Redesigning an antibody Fv against a bacterial thioesterase

The target was a thioesterase from Alphaproteobacteria: MYPVVRMLKEMVKNRNADPLPLTGTHVSQHICWPWDIDIWMELNNGRTLTLLDLGRIPLAMRIGLIKVMRRERWSMTMAGVTVRYRRRIRTFERFEIHSRAICWDDKFIYLEQSSWKRDGECANHALYRAALTDRNGIVPPARIAEAMGVEATSPEIPEFAKAWIAAEALRPWPPMQD

The starting Fv, numbered sequentially along each chain, was: VH: QVQLVQSGAEVKKPGASVKVSCKASGYTFEDDANHWVRQAPGQGLEYMGWISDFDGITNYAQKFQGRVTMTRDTSISTVYMEVRRLRSDDTAVYYCATSEYGALVWGQGTLVTVSS VL: DIVMTQSPSSLSASVGDRVTITCRASQNVGDDLHWYQHEPGKAPKLLIYAADRLAGGVTSRFSGSGSGTDFTLTISTLQPEDFATYYCLQMGGWIGTFGGGTKVDIK

Backbone model:
């Protein structure tokens, strides 16, 4: 079940939070509940993706993106994700989600999120590909940057993101037509 | 640092009820679970149940279902644990706890004595 | 509820002895098992969390091992302050449960 109440709390908590620079990191605090756990006695892999939303939406609020999206009538679509799962998050463990935008290309914005346990261990790392759209299709990130009043040139794209972008360009659509 | 401070010792007669409070500080009350454990004289530790500080959902160990009620008051960062229809074998030190690293970290304990 | 079977229930030992305490869970709890030291009149003290991880400020004389259903706490060289009762706690289910405890007495 989508955590509507947990999301609403995060949005209310952050409506007056200090703004972040475009590539600033938003840190949010969470706990793993028994209903978040799978048959392996850890945070469910799919549930992890759901909980990452709890950090991503407040990030968008704090960098000023939500206000721009409302003004321009743009929508956000999550177009892809890759996740590294390294450590278990157990029932009743508290953890932080760190969320930030890192770069963009001519179609997509890339952002990363990681979950950190209170003992200092990183449990997972996700790289997201997002698009903003209007009635005419994908809004180029250069236009988004201009609407936000920031430089249209992307920060340098990290090597790991370049590699992922290249790999996605090779993956066929429709899939499994061999 | 999380600090849990419990209400003081109580003496009750059989058949009465007792309500023990647990006040939290050091992080937001709404981001955690509050667990309850007891120890009767000469006995081991006994897990009673937990309440979500966020939405008030409760879960009780089988032995305590029907006699124990946990509630919360988020405005003062406080959780309450009530035992009804007290018997002499409910005499115990009652602990509230929060989780750290998936394990429990405890309040100072509250002695409840049930005597006729 | 998950049953934790802890043994022995008591033991006598001398300063300097190696002490081993075991817990068995009635079903798989992964590594969500924790060890506590308890002295009367004080709150329980966390020693080992997640089966084998030493809690902050706890001497390395204490160690834990195991996963799934079988777990062990070891005190390598017993000290005078280690005469106490020890409990395992599983938190892998919806409801936690303690083992029955092991009282470590001075011989």
């Amino acid at each position: 079940m989508y955590p509507v109440v947990r999301m609403l709390k995060e949005m209310v908590k952050n409506r007056n939070a200090d703004p972040l620079p475009l590539t600033g990191t938003h840190v949010s605090q969470h706990i793993c509940w028994p209903w978040d756990i799978d048959i392996w006695m850890e945070l469910n892999n799919g549930r992890t993706l759901t909980l990452l939303d709890l950090g991503r939406i407040p990030l968008a609020m704090r960098i000023g993106l939500i206000k721009v999206m409302r003004r321009e009538r743009w929508s956000m679509t999550m177009a892809g994700v890759t996740v590294r799962y390294r450590r278990r998050i157990r029932t009743f463990e508290r953890f932080e989600i760190h969320s930030r935008a890192i770069c963009w290309d001519d179609k997509f914005i890339y952002l990363e999120q990681s979950s950190w346990k209170r003992d200092g261990e990183c449990a997972n790392h996700a790289l997201y590909r997002a698009a903003l759209t209007d009635r005419n299709g994908i809004v180029p990130p250069a236009r988004i940057a201009e609407a936000m009043g920031v430089e249209a040139t992307s920060p340098e794209i990290p090597e790991f993101a370049k590699a992922w972008i290249a790999a996605e360009a090779l993956r066929p659509w429709p899939p499994m037509q061999d | 640092q999380v600090q849990l401070v419990q209400s003081g010792a109580e003496v009750k007669k059989p058949g009465a009820s007792v309500k023990v409070s647990c006040k939290a500080s050091g992080y937001t009350f709404e981001d955690d679970a509050n667990h309850w454990v007891r120890q009767a004289p000469g006995q081991g530790l006994e897990y009673m149940g937990w309440i979500s500080d966020f939405d008030g959902i409760t879960n009780y160990a089988q032995k305590f279902q029907g006699r124990v009620t946990m509630t919360r008051d988020t405005s003062i960062s406080t959780v309450y644990m009530e035992v009804r229809r007290l018997r002499s074998d409910d005499t115990a030190v009652y602990y509230c706890a929060t989780s750290e690293y998936g394990a429990l970290v405890w309040g100072q304990g509250t002695l409840v004595t049930v005597s006729s | 509820d998950i049953v934790m079977t802890q043994s022995p229930s008591s033991l006598s030992a001398s300063v300097g002895d190696r002490v081993t305490i075991t817990c068995r869970a009635s079903q798989n709890v992964g590594d969500d098992l924790h060890w506590y030291q308890h002295e009367p009149g004080k709150a329980p003290k966390l020693l080992i969390y997640a089966a084998d991880r030493l809690a902050g400020g706890v001497t390395s004389r204490f160690s834990g091992s195991g996963s799934g259903t079988d777990f062990t706490l070891t005190i390598s060289t017993l000290q005078p302050e280690d005469f106490a009762t020890y409990y395992c706690l599983q938190m892998g289910g919806w409801i936690g449960t303690f083992g029955g405890g092991t009282k470590v007495d001075i011989k």

All structures and binding outcomes described here were computed, and none was measured.

The first mutant combined heavy-chain S99Q/Y101K with light-chain A50Q/W94V. Heavy-chain Ser99 had hydrogen-bonded to the backbone of target Phe92, and Tyr101 had rested against target Arg118 and Asp119. Light-chain Ala50 had grazed target Arg90, while Trp94 had covered target Pro34 and Trp35. Predicted affinity decreased. Gln50 gained hydrogen bonds and Gln99 bonded to the backbone of target Thr91 instead, but Val94 lost target Trp35 and Lys101 lost target Asp119. The lost packing probably outweighed the new polar contacts.

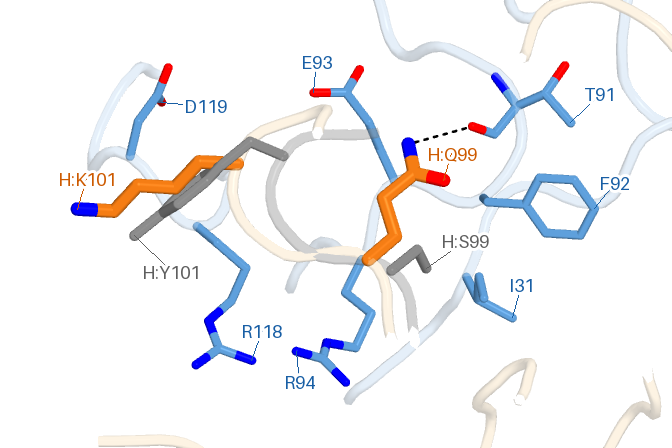
Heavy-chain S99Q/Y101K near target Phe92, Arg118 and Asp119, with old side chains gray, new ones orange and target residues blue. Throughout, dashed lines are the polar contacts of just the one model drawn; some don't hold up in repeat predictions, and the text doesn't count them.

Heavy-chain I57T/Y101F and light-chain R53N were next made in the starting design. Ile57 had touched target Trp35, and Tyr101 target Arg118 and Asp119. Arg53 had formed salt bridges with target Asp119 and Glu121, while lying near target Arg87, Arg90 and Lys117. Predicted affinity was essentially unchanged, and the starting design was kept. Phe101 preserved the packing, suggesting that the tyrosine hydroxyl was dispensable, while Thr57 hardly reached the target. Asn53 gave up attraction and repulsion together, which may have cancelled out.

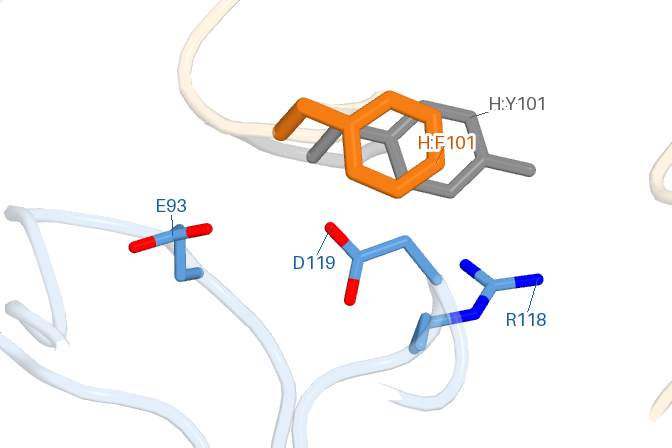
Heavy-chain Y101F beside target Glu93, Arg118 and Asp119.

Heavy-chain Y27S was paired with light-chain D31T/R53N. Tyr27 had brushed target Arg94, Asp31 had formed a salt bridge with target Arg90, and Arg53 had bridged to target Asp119 and Glu121. The calculation disfavored this mutant. The Fv sat differently, and none of the new residues held a steady contact. Since R53N had been tolerated before, losing Asp31 or Tyr27 was the likelier cause.

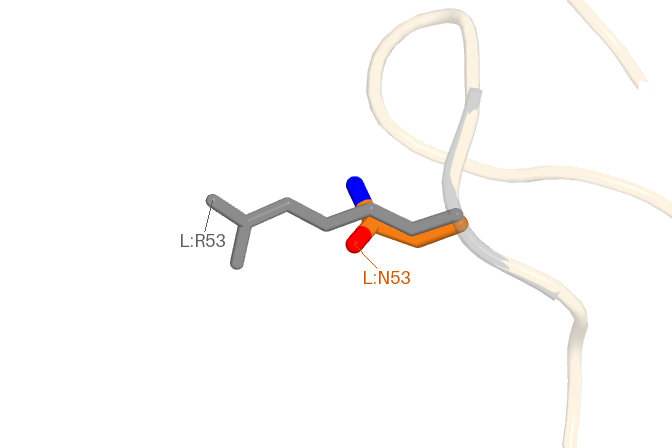
Light-chain R53N, with the old binder superimposed on the new pose.

Another mutant carried heavy-chain A33R/T98Y/Y101S and light-chain G30K. Ala33 had nestled against target Trp33 and Phe92, Thr98 had hydrogen-bonded to target Arg94, Tyr101 had met target Arg118 and Asp119, and Gly30 had skimmed target Met41. By the model, it was far less likely to bind. It could not be placed reliably on the target. Bulky residues at heavy-chain positions 33 and 98 may have crowded a closely fitted surface.

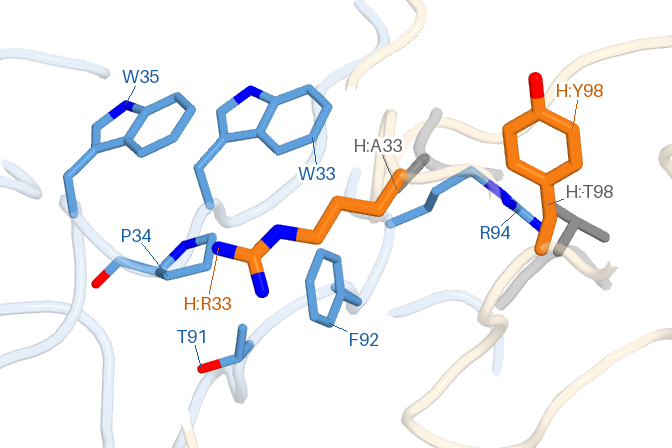
Heavy-chain A33R/T98Y overlaid on the earlier pose, near target Trp33, Phe92 and Arg94.

Heavy-chain D32Q and light-chain Y49H altered two polar contacts: the salt bridge from Asp32 to target Arg94, and the hydrogen bond from framework Tyr49 to target Asp119. Predicted affinity decreased sharply, and no dependable complex emerged. Glutamine cannot balance an arginine's charge and histidine is shorter than tyrosine, so either change could have been responsible.

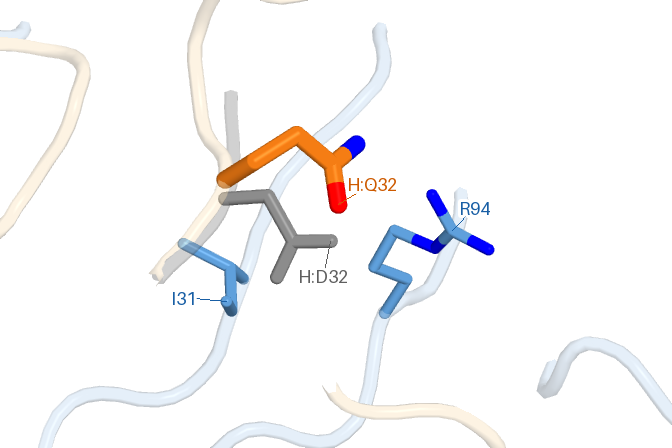
Heavy-chain D32Q beside target Ile31 and Arg94.

Heavy-chain A33S/S99T came with light-chain D32N. Ala33 had contacted target Trp33 and Phe92, Ser99 had bonded to the backbone of that phenylalanine, and Asp32 had leaned on target Arg90. The calculation favored this mutant, which became the best design so far. Ser33 and Thr99 kept the old contacts, while Asn32 added a hydrogen bond to the backbone of target Thr91. An amide can donate hydrogen bonds that a carboxylate cannot, which may have helped, although no change was tested alone.

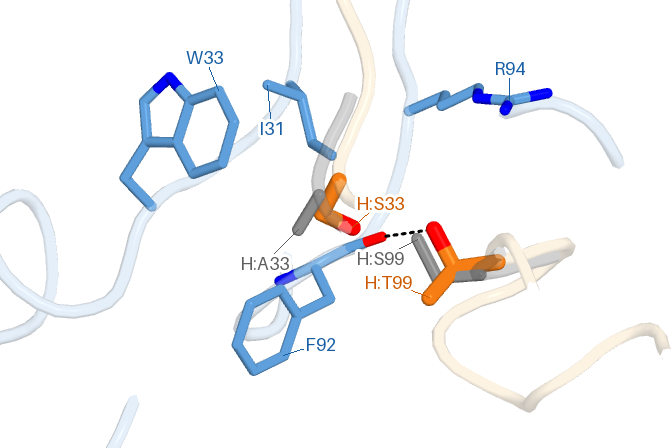
Heavy-chain A33S/S99T near target Trp33, Phe92 and Arg94.

This design then received heavy-chain E30D/Y101D and light-chain R53G. The Glu30 backbone had bonded to target Lys9, Tyr101 had lain against target Arg118 and Asp119, and Arg53 had paired with target Asp119 and Glu121. Binding became less likely, by the model. Asp30 retained the backbone bond and Gly53 made no steady contact. Asp101 put a negative charge near target Glu93 and Asp119, probably replacing useful packing with repulsion.

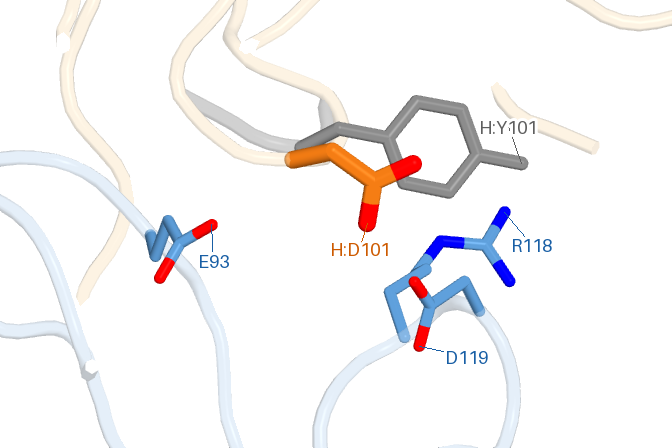
Heavy-chain Y101D among target Glu93, Arg118 and Asp119.

Light-chain G92S/W94H changed CDR-L3, where Gly92 had lightly touched target Met41 and Thr91, and Trp94 had covered target Pro34 and Trp35. The pair was strongly disfavored by the calculation, which found no trustworthy placement. Histidine, like valine earlier, offers less nonpolar surface than tryptophan, though the loop may also have needed glycine's small size or flexibility.

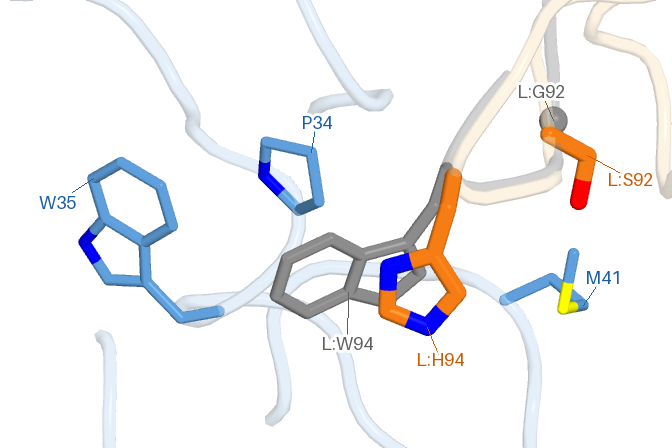
Light-chain G92S/W94H overlaid on the earlier pose, near target Pro34, Trp35 and Met41.

Heavy-chain T98V/E100I was joined to light-chain R53N/G92K. Thr98 had hydrogen-bonded to target Arg94, and Glu100 had formed salt bridges with target Arg94 and Arg118. Arg53 had paired with target Asp119 and Glu121, and Gly92 had grazed target Met41 and Thr91. A large decrease in predicted affinity followed, leaving the geometry uncertain. Nonpolar replacements plausibly deprived the target arginines of partners, and lysine may have fitted poorly in place of glycine.

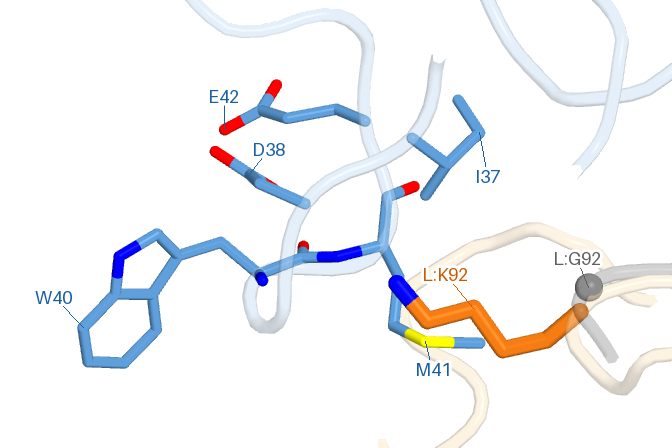
Light-chain G92K overlaid on the earlier pose, near target Asp38, Met41 and Glu42.

The next mutant contained heavy-chain E30D/D53S/D55E and light-chain R53N. Heavy-chain Glu30 had bonded through its backbone to target Lys9, Asp53 had lacked a steady contact, and Asp55 had just reached target Trp35. Light-chain Arg53 had bridged to target Asp119 and Glu121. Predicted affinity increased, making this the best design so far. Asp30 kept the backbone bond and Glu55 gained a salt bridge to target Lys9, although Asn53 lost its predecessor's bridges and heavy-chain Phe54 left target Val5 and Arg6. Glutamate's longer reach may have contributed, but its effect was not isolated.

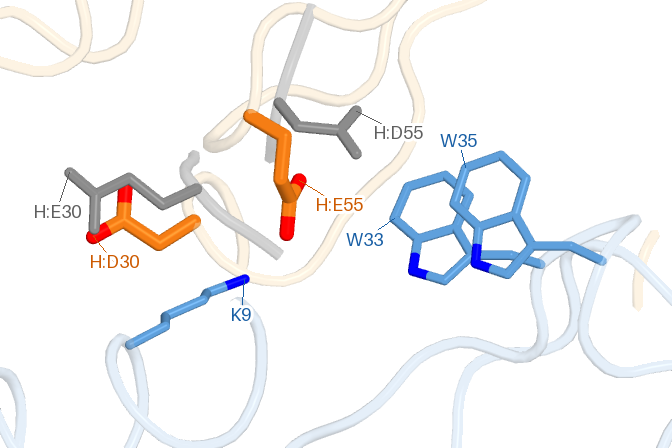
Heavy-chain E30D/D55E near target Lys9, Trp33 and Trp35.

On that background came heavy-chain D31L and light-chain G92D. Asp31 had bridged to target Lys9 and Lys13 and touched target Gln29, despite the nearby target Glu10. Gly92 had skimmed target Met41 and Thr91. The model judged binding less likely. Leu31 settled against target Gln29 and His30, and Asp92 made only marginal contact. The new packing apparently did not repay the lost salt bridges, though replacing the glycine may also have cost something.

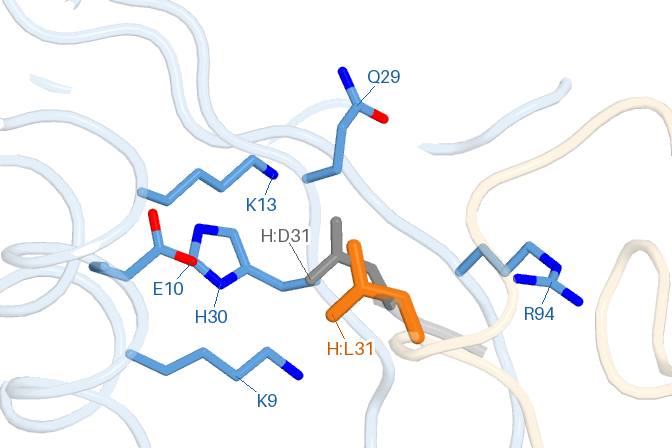
Heavy-chain D31L near target Lys9, Lys13, Gln29 and His30.

Heavy-chain F54T/E100Q replaced a ring lying against target Lys9 and a carboxylate bridging target Arg94 and Arg118. This mutant was disfavored by the calculation. Thr54 still touched the lysine, but Gln100 held no steady contact, and heavy-chain Glu55 lost its salt bridge. Because glutamine resembles glutamate in size, charge seemed to be what secured the contacts at position 100.

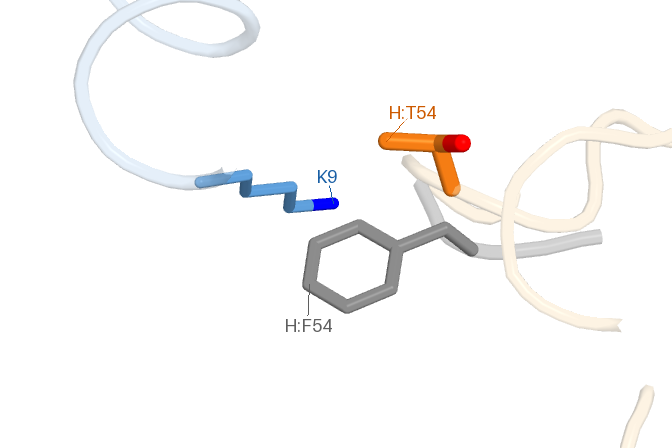
Heavy-chain F54T beside target Lys9.

In heavy-chain T28Y/D31S/F54Q, the original Thr28 had lacked a steady contact, Asp31 had paired with target Lys9 and Lys13, and Phe54 had rested on target Lys9. Predicted affinity decreased. Tyr28 reached target Gln29 and Arg118, Ser31 hydrogen-bonded to target Lys9 and the Gln29 backbone, and Gln54 stayed against the lysine. Once more, neutral contacts seemed a poor substitute for the salt bridges.

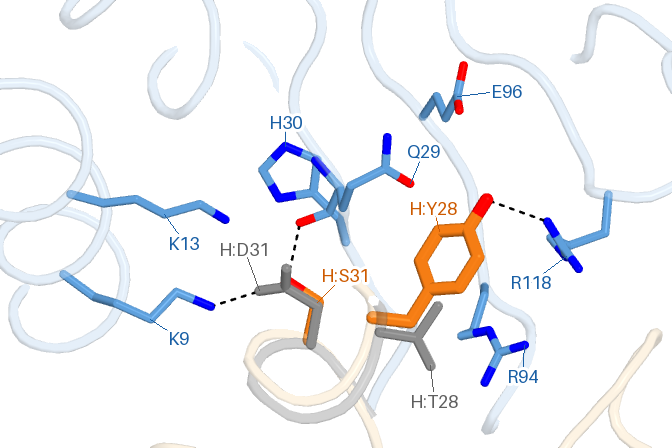
Heavy-chain T28Y/D31S near target Lys9, Lys13, Gln29 and Arg118.

Heavy-chain F54D/E100G was tested with light-chain N28T. Phe54 had contacted target Lys9, Glu100 had bridged target Arg94 and Arg118, and Asn28 had brushed target Ile39 and Met41. The mutant was less likely to bind, by the model. Asp54 gained a salt bridge to target Lys9, but heavy-chain Asp30 lost its bond to that lysine, and Gly100 scarcely reached the arginines. Another acid at the lysine probably could not compensate for removing Glu100.

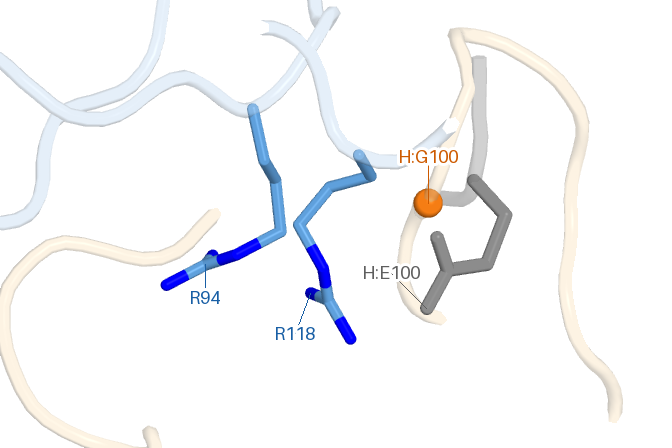
Heavy-chain E100G beside target Arg94 and Arg118.

Heavy-chain Y101L accompanied light-chain V29I. Tyr101 had lain against target Arg118 and Asp119, and Val29 had grazed target Met41. The model found binding more likely, and this became the best design so far. Leu101 kept both contacts and added target Lys117, heavy-chain Asp32 gained packing against target Arg94, and Ile29 remained peripheral. Leucine may have fitted the aliphatic stems of the charged target residues better, although a contribution from Ile29 could not be excluded.

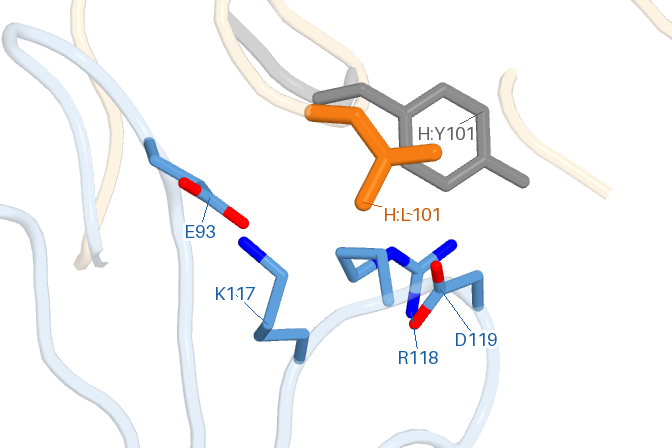
Heavy-chain Y101L near target Lys117, Arg118 and Asp119.

Heavy-chain D31H/F54D/L101N and light-chain I29W were then introduced. Asp31 had bridged target Lys9 and Lys13, Phe54 had touched target Lys9, Leu101 had covered target Lys117 through Asp119, and Ile29 had skimmed target Met41. The calculation strongly disfavored the combination. The Fv shifted, bringing His31 against target Arg90 and breaking the heavy-chain contacts with target Lys9. Asp54, Asn101 and Trp29 made little or no contact. Disturbing charge pairing and packing together probably dislodged the interface.

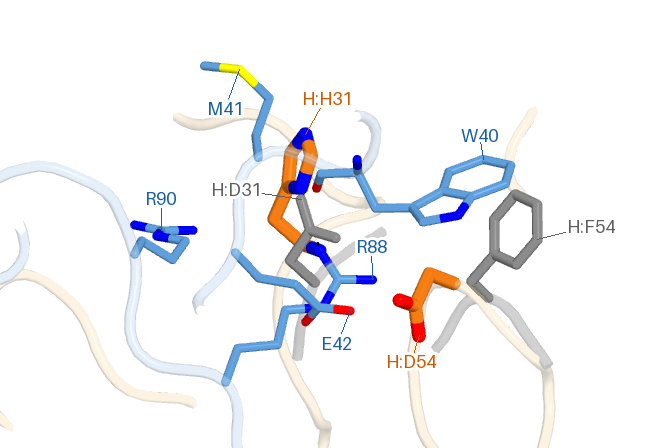
Heavy-chain D31H/F54D near target Met41, Arg88 and Arg90, with the old binder superimposed on the new pose.

The best design overall carried heavy-chain E30D/A33S/D53S/D55E/S99T/Y101L and light-chain V29I/D32N/R53N. Its interface was confidently modelled, and by the model it was far more likely to bind than the starting Fv. Its sequence was: VH: QVQLVQSGAEVKKPGASVKVSCKASGYTFDDDSNHWVRQAPGQGLEYMGWISSFEGITNYAQKFQGRVTMTRDTSISTVYMEVRRLRSDDTAVYYCATTELGALVWGQGTLVTVSS VL: DIVMTQSPSSLSASVGDRVTITCRASQNIGDNLHWYQHEPGKAPKLLIYAADNLAGGVTSRFSGSGSGTDFTLTISTLQPEDFATYYCLQMGGWIGTFGGGTKVDIK

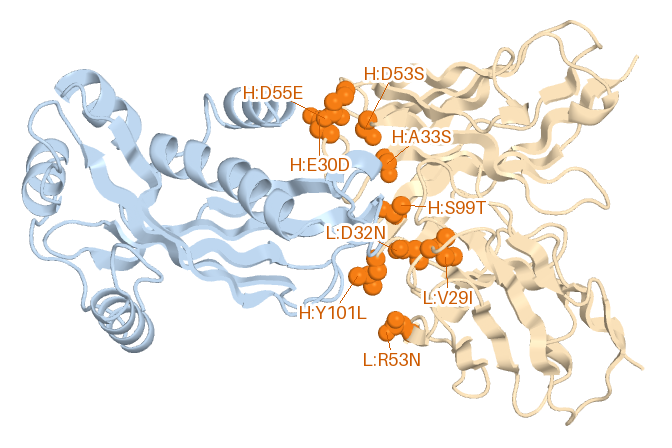
The final complex, with the target pale blue, the binder pale orange and side chains that differ from the start as orange spheres.

The predictions favored acidic side chains facing the target's basic patches: heavy-chain Asp31 and Glu55 at target Lys9, heavy-chain Asp32 at target Arg94, heavy-chain Glu100 between target Arg94 and Arg118, and light-chain Asp31 at target Arg88 and Arg90. The target's nonpolar patch of Trp33, Pro34, Trp35 and Phe92 was covered by heavy-chain Trp50 and light-chain Met91 and Trp94, with small residues at heavy-chain positions 33 and 99. A hydrophobic side chain suited heavy-chain position 101, an amide at light-chain position 32 could bond to the target backbone, and light-chain Arg53 was dispensable.

Because changes always came in groups, the evidence for each position was indirect. On that evidence, the predictions argued against neutralizing the interface acids, putting bulky residues beside target Phe92, placing charged or small polar residues at heavy-chain position 101, and replacing heavy-chain Phe54 or light-chain Gly92 or Trp94.